Target, a bacterial GCN5-related N-acetyltransferase: MPLTWREATAADLPLLAEWNHQLIRDEGHRNAMTVPELIERMQGWLRAEYQAIVFCAAGEPVAYALYRHDDESLYLRQFFVRRDRRRLGLGRAAITALRHEIWPQETRLTLDVLCGNTAGIAFWHAVGYRDYCLTLEIPPA

Starting nanobody, numbered sequentially along the chain: QVQLQESGGGLVQAGGSLRLSCAASGSISPGNIMGWYRQAPGKQREFVAISIGDFYLVAGSVKGRFTISRDNAKNTVYLQMNSLEPEDTAVYYCNVEEGDDDYWGQGTQVTVSA

A model of the two together, with the target as the first chain:
């Protein structure tokens, strides 16, 4: 089955925000935004510095990536594979498409992952990311 | 350790076809990633195609002309190359990604004459 992709349009925003809502919960983020609020945020990002790619299989959206190009690097902010399509190699295939067909070659690639997201960390290491720095916090009382 | 052996390269006229194969030996899981990359003289190695689980991805430059398939029972990946053009001339490398390990074949030359 071929994996294909396209740039996201405004028509995709409800779907992408619903997936972002699921992503927030999958990763354990402290973000309480609703789907309508996530639509508004993503629309603002896409109007400014972010781009989004929707990955498709058999004509159905199955994953998305949201990223921006900084001066020295390409930052991947969100990457989500539809929950019923996981463990089929789709995540690795989508990252391969990004690295080889969509993103500029020879560019430093970066992302953030929560320390408690051990499955996510393992996935990113497997696709070639390595640890660079830690963000540390003193939580509010 | 995994060893890869490519075969099926050669000289072909423009418009012709070739089928590359790559057999993997050694201990390899069925969920690995198998694929093809190519390198033309003076250029960087570029992605051609991969097979992962039920999915495949083919580079835009060869979409519609090249098809990837695999036989998991034989640990073999194939690249069917149709409508070949001189720009397809390169050394074609088989690649297998097994967990954190990345294996490459010796390469097989494909030369497409005008």
């Amino acid at each position: 089955m071929p994996l294909t992709w396209r740039e996201a349009t405004a028509a995709d925003l409800p779907l992408l925000a619903e997936w972002n809502h699921q992503l927030i919960r999958d990763e354990g983020h402290r973000n309480a935004m609703t789907v309508p609020e996530l639509i508004e945020r993503m629309q603002g990002w896409l109007r400014a510095e972010y781009q989004a790619i929707v990955f498709c299989a058999a004509g159905e959206p199955v994953a998305y990536a949201l990223y921006r190009h900084d001066d020295e690097s390409l930052y991947l902010r969100q990457f989500f594979v539809r929950r019923d399509r996981r463990r089929l190699g789709l995540g690795r295939a989508a990252i391969t498409a990004l690295r080889h067909e969509i993103w500029p070659q020879e560019t430093r690639l970066t992302l953030d992952v929560l320390c408690g997201n051990t499955a996510g960390i393992a996935f990113w290491h497997a696709v070639g990311y390595r640890d660079y720095c830690l963000t540390l916090e003193i939580p509010p009382a | 350790q995994v060893q890869l052996q490519e075969s099926g390269g050669g000289l072909v006229q423009a418009g012709g076809s070739l089928r590359l194969s790559c057999a993997a030996s050694g201990s390899i899981s069925p969920g690995n990633i198998m694929g093809w990359y190519r390198q033309a003289p003076g250029k960087q190695r570029e992605f051609v195609a991969i097979s992962i689980g039920d999915f495949y991805l083919v580079a835009g430059s060869v979409k519609g002309r090249f098809t990837i398939s695999r036989d998991n029972a034989k640990n073999t990946v194939y690249l069917q190359m149709n409508s070949l053009e001189p720009e397809d001339t390169a050394v074609y490398y088989c690649n297998v990604e097994e967990g954190d390990d990345d294996y490459w074949g010796q390469g097989t030359q494909v030369t497409v004459s005008a």

All structures and binding effects described here were computed, not measured.

## Ile52, Asp54, Phe55 and Leu57

Swapping the nanobody's Ile52 to Tyr, Asp54 to Asn, Phe55 to Ile and Leu57 to Glu was predicted to destabilize the complex strongly. In the starting design, these CDR2 residues gripped the target's N-terminus and a nearby helix: Ile52 lay against target Gly89, Arg92 and Ala93, Phe55 against Met1, Ala57, Leu88 and Leu90, and Leu57 against Trp5, Thr96 and Ala97. The variant had no reliable pose, perhaps because this largely nonpolar surface suited neither the altered shapes nor the new charge.

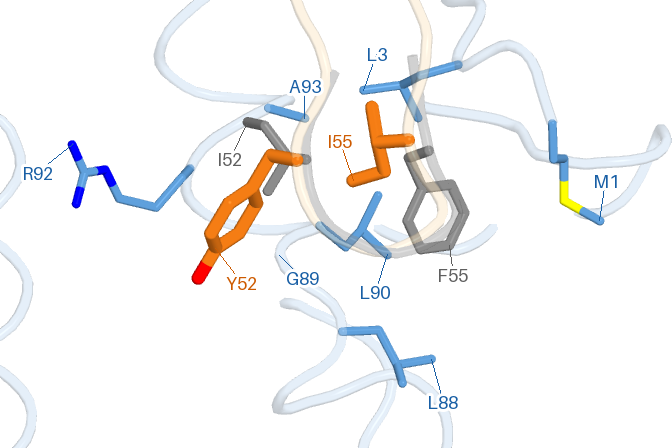
Ile52 to Tyr and Phe55 to Ile, overlaid on the earlier pose near target Met1, Leu90 and Arg92, with old side chains gray, new ones orange and the target blue. Each close-up shows one of several predicted models, with close polar atoms joined by dashes; some don't hold up in repeat predictions, and the text doesn't count them.

## Pro30 and Gly53

Pro30 to Ala with Gly53 to Asn left predicted stability about the same. Position 30, in CDR1, made no lasting contact either way. Asn53 added a hydrogen bond to the backbone of target Leu88, and Ile50 reached target Ala93, but Ile52 lost target Arg92 and Ala93, possibly cancelling the gains. The starting design remained the current lead.

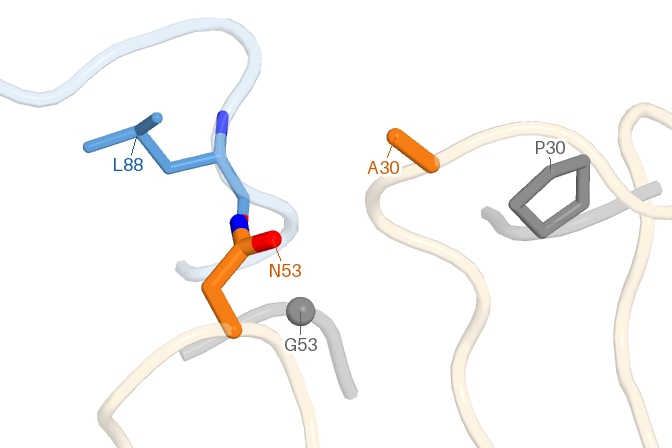
Gly53 to Asn and Pro30 to Ala, with target Leu88.

## Ile33, Phe55, Tyr56 and Leu57

A large destabilization was predicted for Ile33 to Gly, Phe55 to Gln, Tyr56 to Phe and Leu57 to Thr. No dependable pose emerged. Glycine removed the CDR1 side chain that had rested on target Arg92, while glutamine and threonine made two hydrophobic contact points polar, so several losses may have added up.

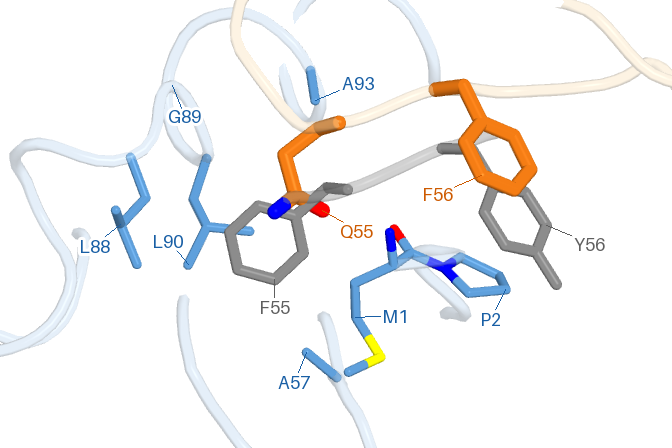
Phe55 to Gln and Tyr56 to Phe near target Met1, Pro2 and Leu90.

## Ile50 and Tyr56

Ile50 to Val and Tyr56 to Asp had little predicted effect, and the current lead stayed. The shorter valine only grazed target Thr96, which Ile52 now contacted. Asp56 gave up the ring's packing on target Met1 and Pro2 but kept the backbone hydrogen bonds to Met1 and Leu3. This strand-like pairing needs no particular side chain, which probably explained the tolerance.

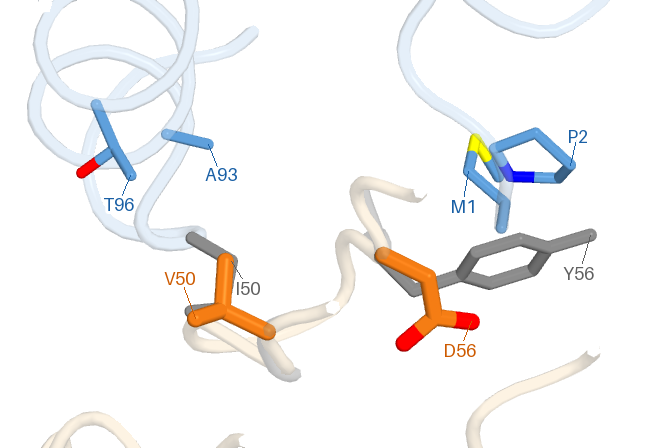
Tyr56 to Asp and Ile50 to Val near target Met1, Pro2 and Thr96.

## Ile33, Ile50, Phe55 and Tyr56

Together, Ile33 to Tyr, Ile50 to Thr, Phe55 to Leu and Tyr56 to Leu were predicted to destabilize the complex greatly. Tyr33 still met target Arg92, and Leu56 kept the backbone pairing. However, Thr50 let go of target Thr96, and Leu55 lost target Ala57 and Leu88. Thinner packing at both sites was a plausible cause.

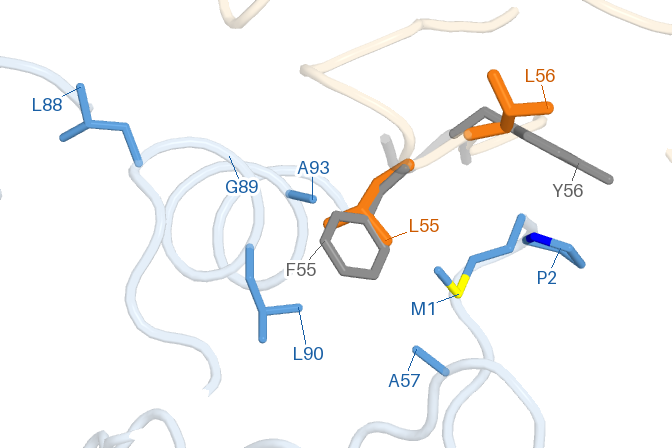
Phe55 to Leu and Tyr56 to Leu near target Met1, Ala57 and Leu88.

## Leu57 and Asp100

Predicted stability hardly moved with Leu57 to Ile and Asp100 to Asn, so neither was kept. Ile57 retained target Trp5 and Ala97 and traded Thr96 for Leu3 and Ala93, apparently an even exchange of packing. Position 100, in CDR3, only skimmed the target around Ala126 in both designs.

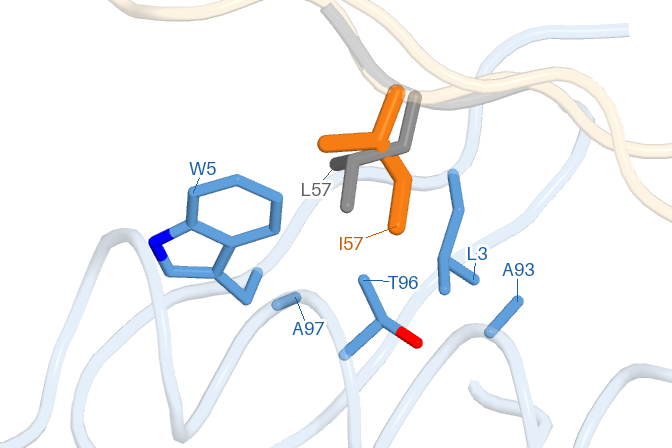
Leu57 to Ile among target Leu3, Trp5, Ala93, Thr96 and Ala97.

## Asp54, Phe55, Leu57 and Ala59

The variant with Asp54 to Phe, Phe55 to Thr, Leu57 to Val and Ala59 to His was predicted to destabilize the complex. Phe54 preserved the backbone bond to target Met1, Val57 shifted toward target Leu3 and Ala93, and His59 leaned on target Glu101. Thr55 held only target Leu90, and the new contacts seemingly could not make up for the missing ring.

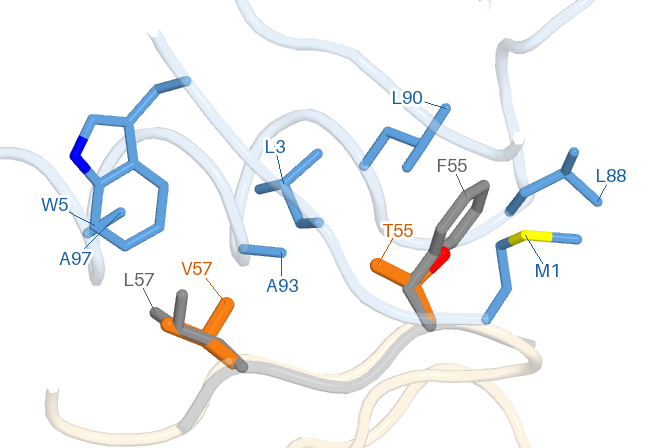
Leu57 to Val and Phe55 to Thr near target Leu3, Trp5 and Leu90.

## Ile33 and Phe55

Ile33 to Leu with Phe55 to Tyr was predicted to stabilize the complex, and this variant became the current lead. Tyr55 covered the same target residues as phenylalanine, namely Met1, Ala57, Leu88 and Leu90, while Leu33 touched target Arg92 more lightly than isoleucine had. The contacts did not explain the gain, and neither swap could be credited alone.

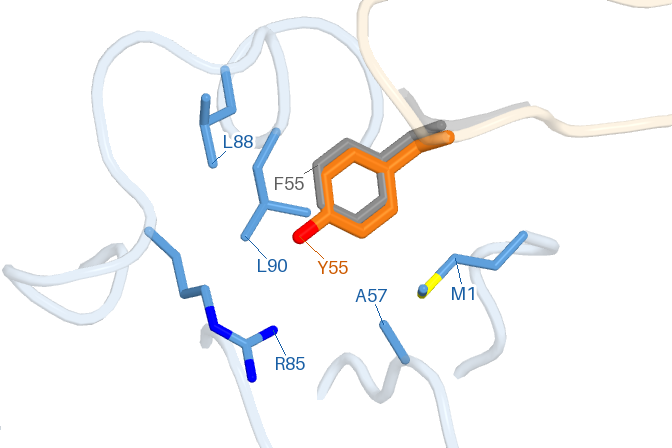
Phe55 to Tyr among target Met1, Ala57, Arg85, Leu88 and Leu90.

## Leu57 and Gly99

No real change was predicted for Leu57 to Ile and Gly99 to Gln. Isoleucine again exchanged target Thr96 for Leu3 and Ala93, suggesting that this patch accepted either aliphatic shape. Gln99, in CDR3, merely brushed target Arg92 and Ala126. The current lead stood.

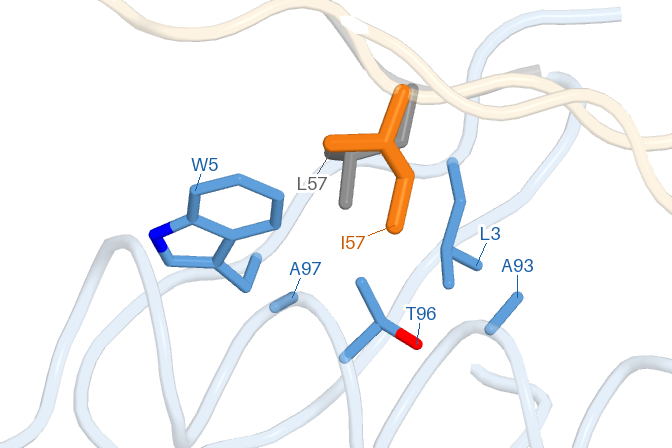
Leu57 to Ile beside target Leu3, Trp5, Ala93 and Ala97.

## Gly31, Gly53, Asp54 and Tyr56

Gly31 to Ser, Gly53 to Asn, Asp54 to Glu and Tyr56 to Thr were together predicted to stabilize the complex, and all were carried into the current lead. Ser31 made no persistent contact. Glu54 and Thr56 maintained the backbone pairing with the target's N-terminus, although the packing of Tyr56 was gone. Asn53 both hydrogen-bonded to the backbone of target Leu88 and packed against that residue. This may have helped, but Asn53 had appeared earlier in a neutral variant, so the credit belonged to the combination.

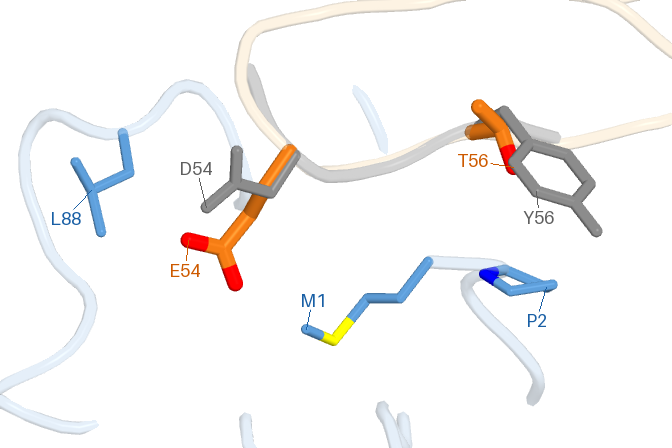
Tyr56 to Thr and Asp54 to Glu near target Met1, Pro2 and Leu88.

## Asn53, Thr56, Ala59 and Glu97

Combining Asn53 to Ile, Thr56 to Met, Ala59 to Glu and Glu97 to Gln was predicted to destabilize the complex severely. Met56 kept the backbone pairing, but Ile53 could not hydrogen-bond to target Leu88. Glu59 put a negative charge beside target Glu101, and Gln97 reduced the CDR3 salt bridge with target Arg92 to a hydrogen bond. Poorer polar complementarity was the likely cost.

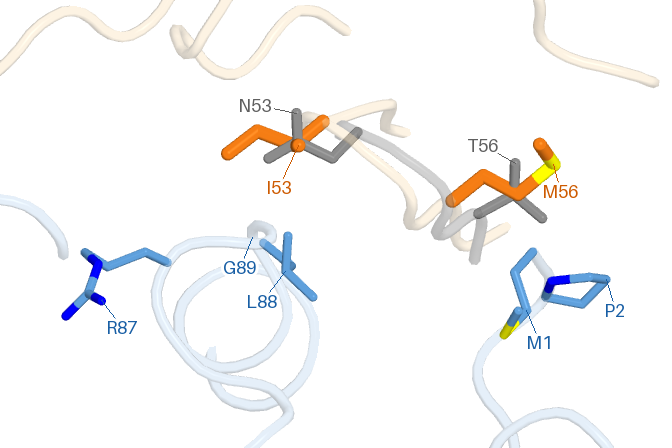
Thr56 to Met and Asn53 to Ile near target Met1, Pro2 and Leu88.

## Glu54 and Tyr55

Glu54 to Phe with Tyr55 to Asp brought a large predicted destabilization. The variant could not be placed with confidence. Phe54 had previously been compatible with the backbone bond to target Met1, so suspicion fell more on Asp55, which replaced a ring with a charge where the target offered nonpolar Met1, Ala57 and Leu90.

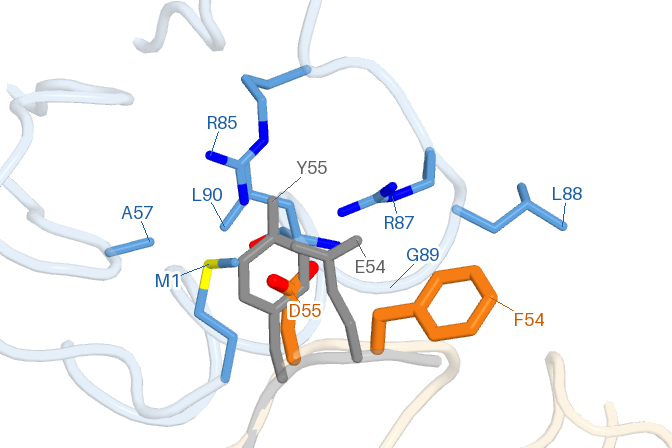
Tyr55 to Asp and Glu54 to Phe near target Met1, Ala57, Leu88 and Leu90.

## Glu54 and Ala59

With Glu54 to Gln and Ala59 to Gly, the complex was predicted to be about as stable as before, and the current lead was retained. Gln54 made the same backbone bond to target Met1, so the charge there appeared dispensable. Gly59, like alanine, scarcely reached target Glu101.

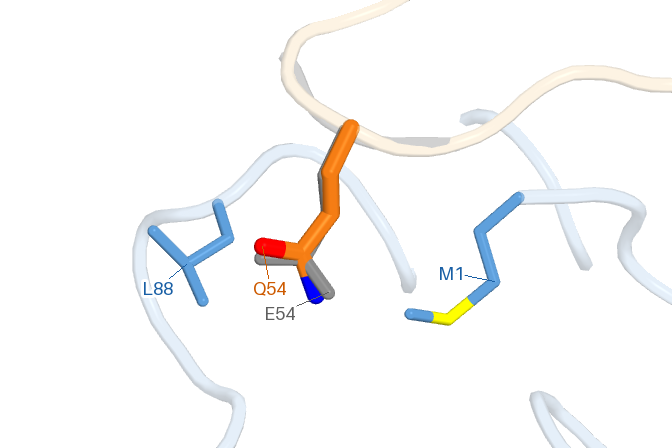
Glu54 to Gln beside target Met1 and Leu88.

## Glu54 and Tyr55 revisited

Pairing Glu54 to Gln with Tyr55 to Pro was predicted to destabilize the complex sharply. Pro55 abandoned target Met1 and Ala57 and settled against Gly89, Leu90 and Ala93. Gln54 gained a backbone bond to target Leu88, while Asn53 lost its hydrogen bond there. Since Gln54 had just been tolerated, proline was the probable cause.

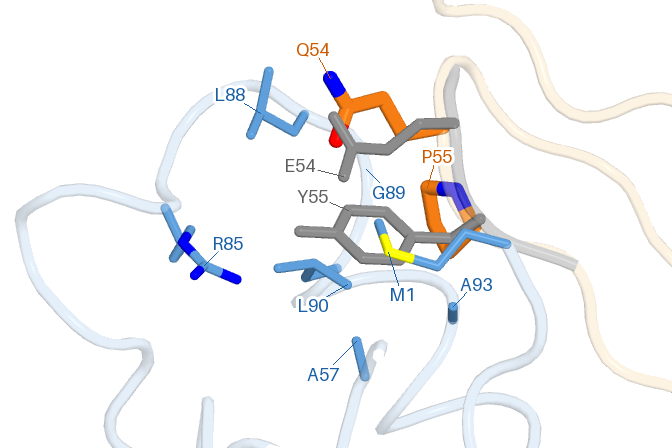
Tyr55 to Pro and Glu54 to Gln near target Met1, Leu88, Leu90 and Ala93.

## Leu33, Ile52, Tyr55 and Asp100

Leu33 to Met, Ile52 to Ser, Tyr55 to Asn and Asp100 to Ser were predicted to cause a major destabilization. No convincing pose remained. In the current lead, Ile52 covered target Gly89 and Arg92, and Asp100 hydrogen-bonded to the backbone of target Ala126. Making both 52 and 55 small and polar probably removed too much packing.

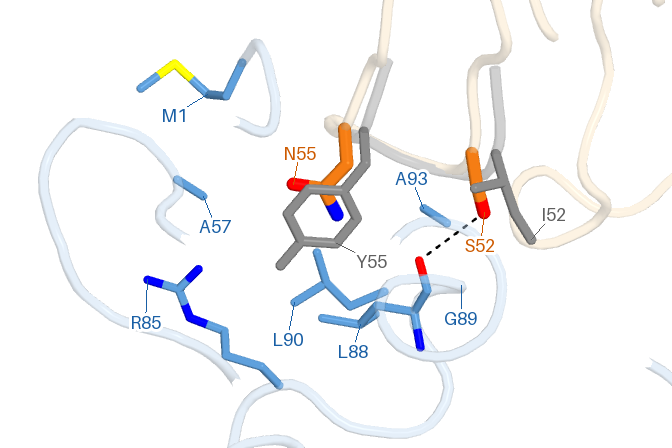
Tyr55 to Asn and Ile52 to Ser near target Met1, Gly89 and Leu90.

## Tyr55 and Gly99

For Tyr55 to Ser with Gly99 to Leu, the prediction was a strongly destabilized complex. Ser55 formed new hydrogen bonds to the backbone of target Leu88 and Leu90, and Leu99 rested on target Ala126. Yet the contacts from 55 to target Met1 and Ala57 disappeared, as did the Asn53 hydrogen bond. Extra polar bonds seemed a poor substitute for aromatic packing.

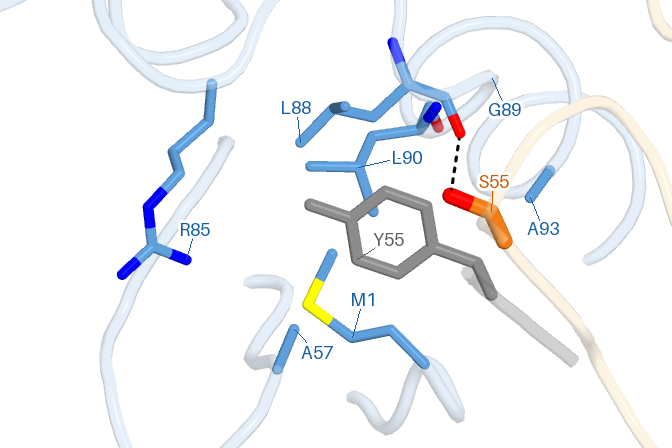
Tyr55 to Ser near target Met1, Ala57, Leu88 and Leu90.

## Leu33, Tyr55, Gly99 and Asp100

Leu33 to Met, Tyr55 to Asn, Gly99 to Asn and Asp100 to Ile were predicted to destabilize the complex. Met33 and Asn99 stayed peripheral, and Ile100 lost the bond to target Ala126. Asn55 hydrogen-bonded to the backbone of target Leu88 but packed only on Leu90. The penalty was milder than in the earlier Asn55 variant, perhaps because Ile52 was intact.

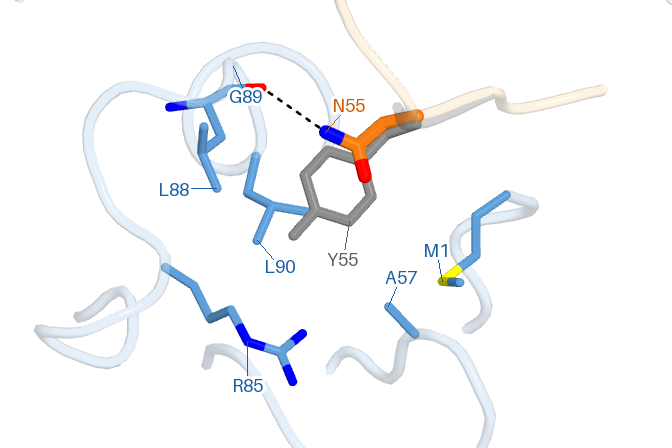
Tyr55 to Asn near target Met1, Ala57, Leu88 and Leu90.

## Ile50, Ile52, Tyr55 and Thr56

Swapping Ile50 to Gln, Ile52 to Asp, Tyr55 to Leu and Thr56 to Tyr was predicted to destabilize the complex heavily. Gln50 hydrogen-bonded to target Thr96 but lost Ala93, Asp52 fell away from target Arg92, and Leu55 missed target Ala57. Asn53 also released target Leu88. Tyr56 regained its packing on target Met1 and Pro2, apparently too little to offset these losses.

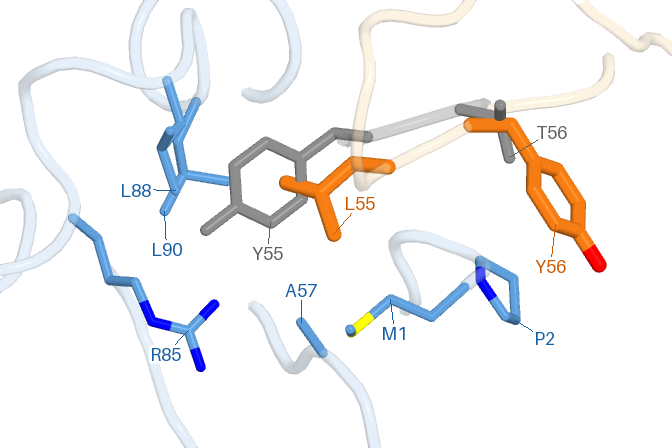
Tyr55 to Leu and Thr56 to Tyr near target Met1, Pro2, Ala57 and Leu90.

## What the target wants

The best design carried Ser31, Leu33, Asn53, Glu54, Tyr55 and Thr56, and was predicted to form a far more stable complex than the starting nanobody.

Its sequence: QVQLQESGGGLVQAGGSLRLSCAASGSISPSNLMGWYRQAPGKQREFVAISINEYTLVAGSVKGRFTISRDNAKNTVYLQMNSLEPEDTAVYYCNVEEGDDDYWGQGTQVTVSA

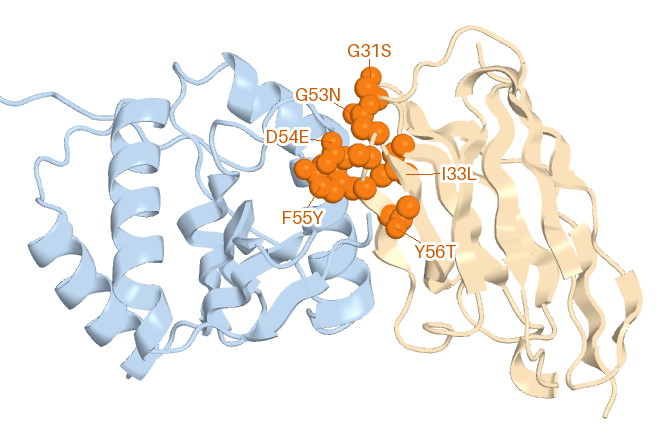
The final complex, with the target pale blue, the nanobody pale orange and side chains that differ from the start as orange spheres.

The predictions favored an aromatic ring at nanobody position 55, against target Met1, Ala57 and Leu90. Every variant without one fared worse, although each carried other swaps too. They also favored aliphatic side chains at 50, 52 and 57, along the target helix bearing Arg92, Ala93, Thr96 and Ala97. Positions 54 and 56 paired with the target's N-terminus through their backbones and accepted varied side chains.

Around this core, the best design bonded Asn53 to the backbone of target Leu88, Asp100 to that of target Ala126, and Glu97 to target Arg92. Its framework, which was never varied, placed Phe47 against target Thr96, His100 and Glu101, with hydrogen bonds from Gln44 to target Glu106 and Gly60 to target Glu101.

The predictions argued against trading the hydrophobic core for small, polar or charged residues, even when new hydrogen bonds appeared, and, more tentatively, against an acidic side chain beside target Glu101.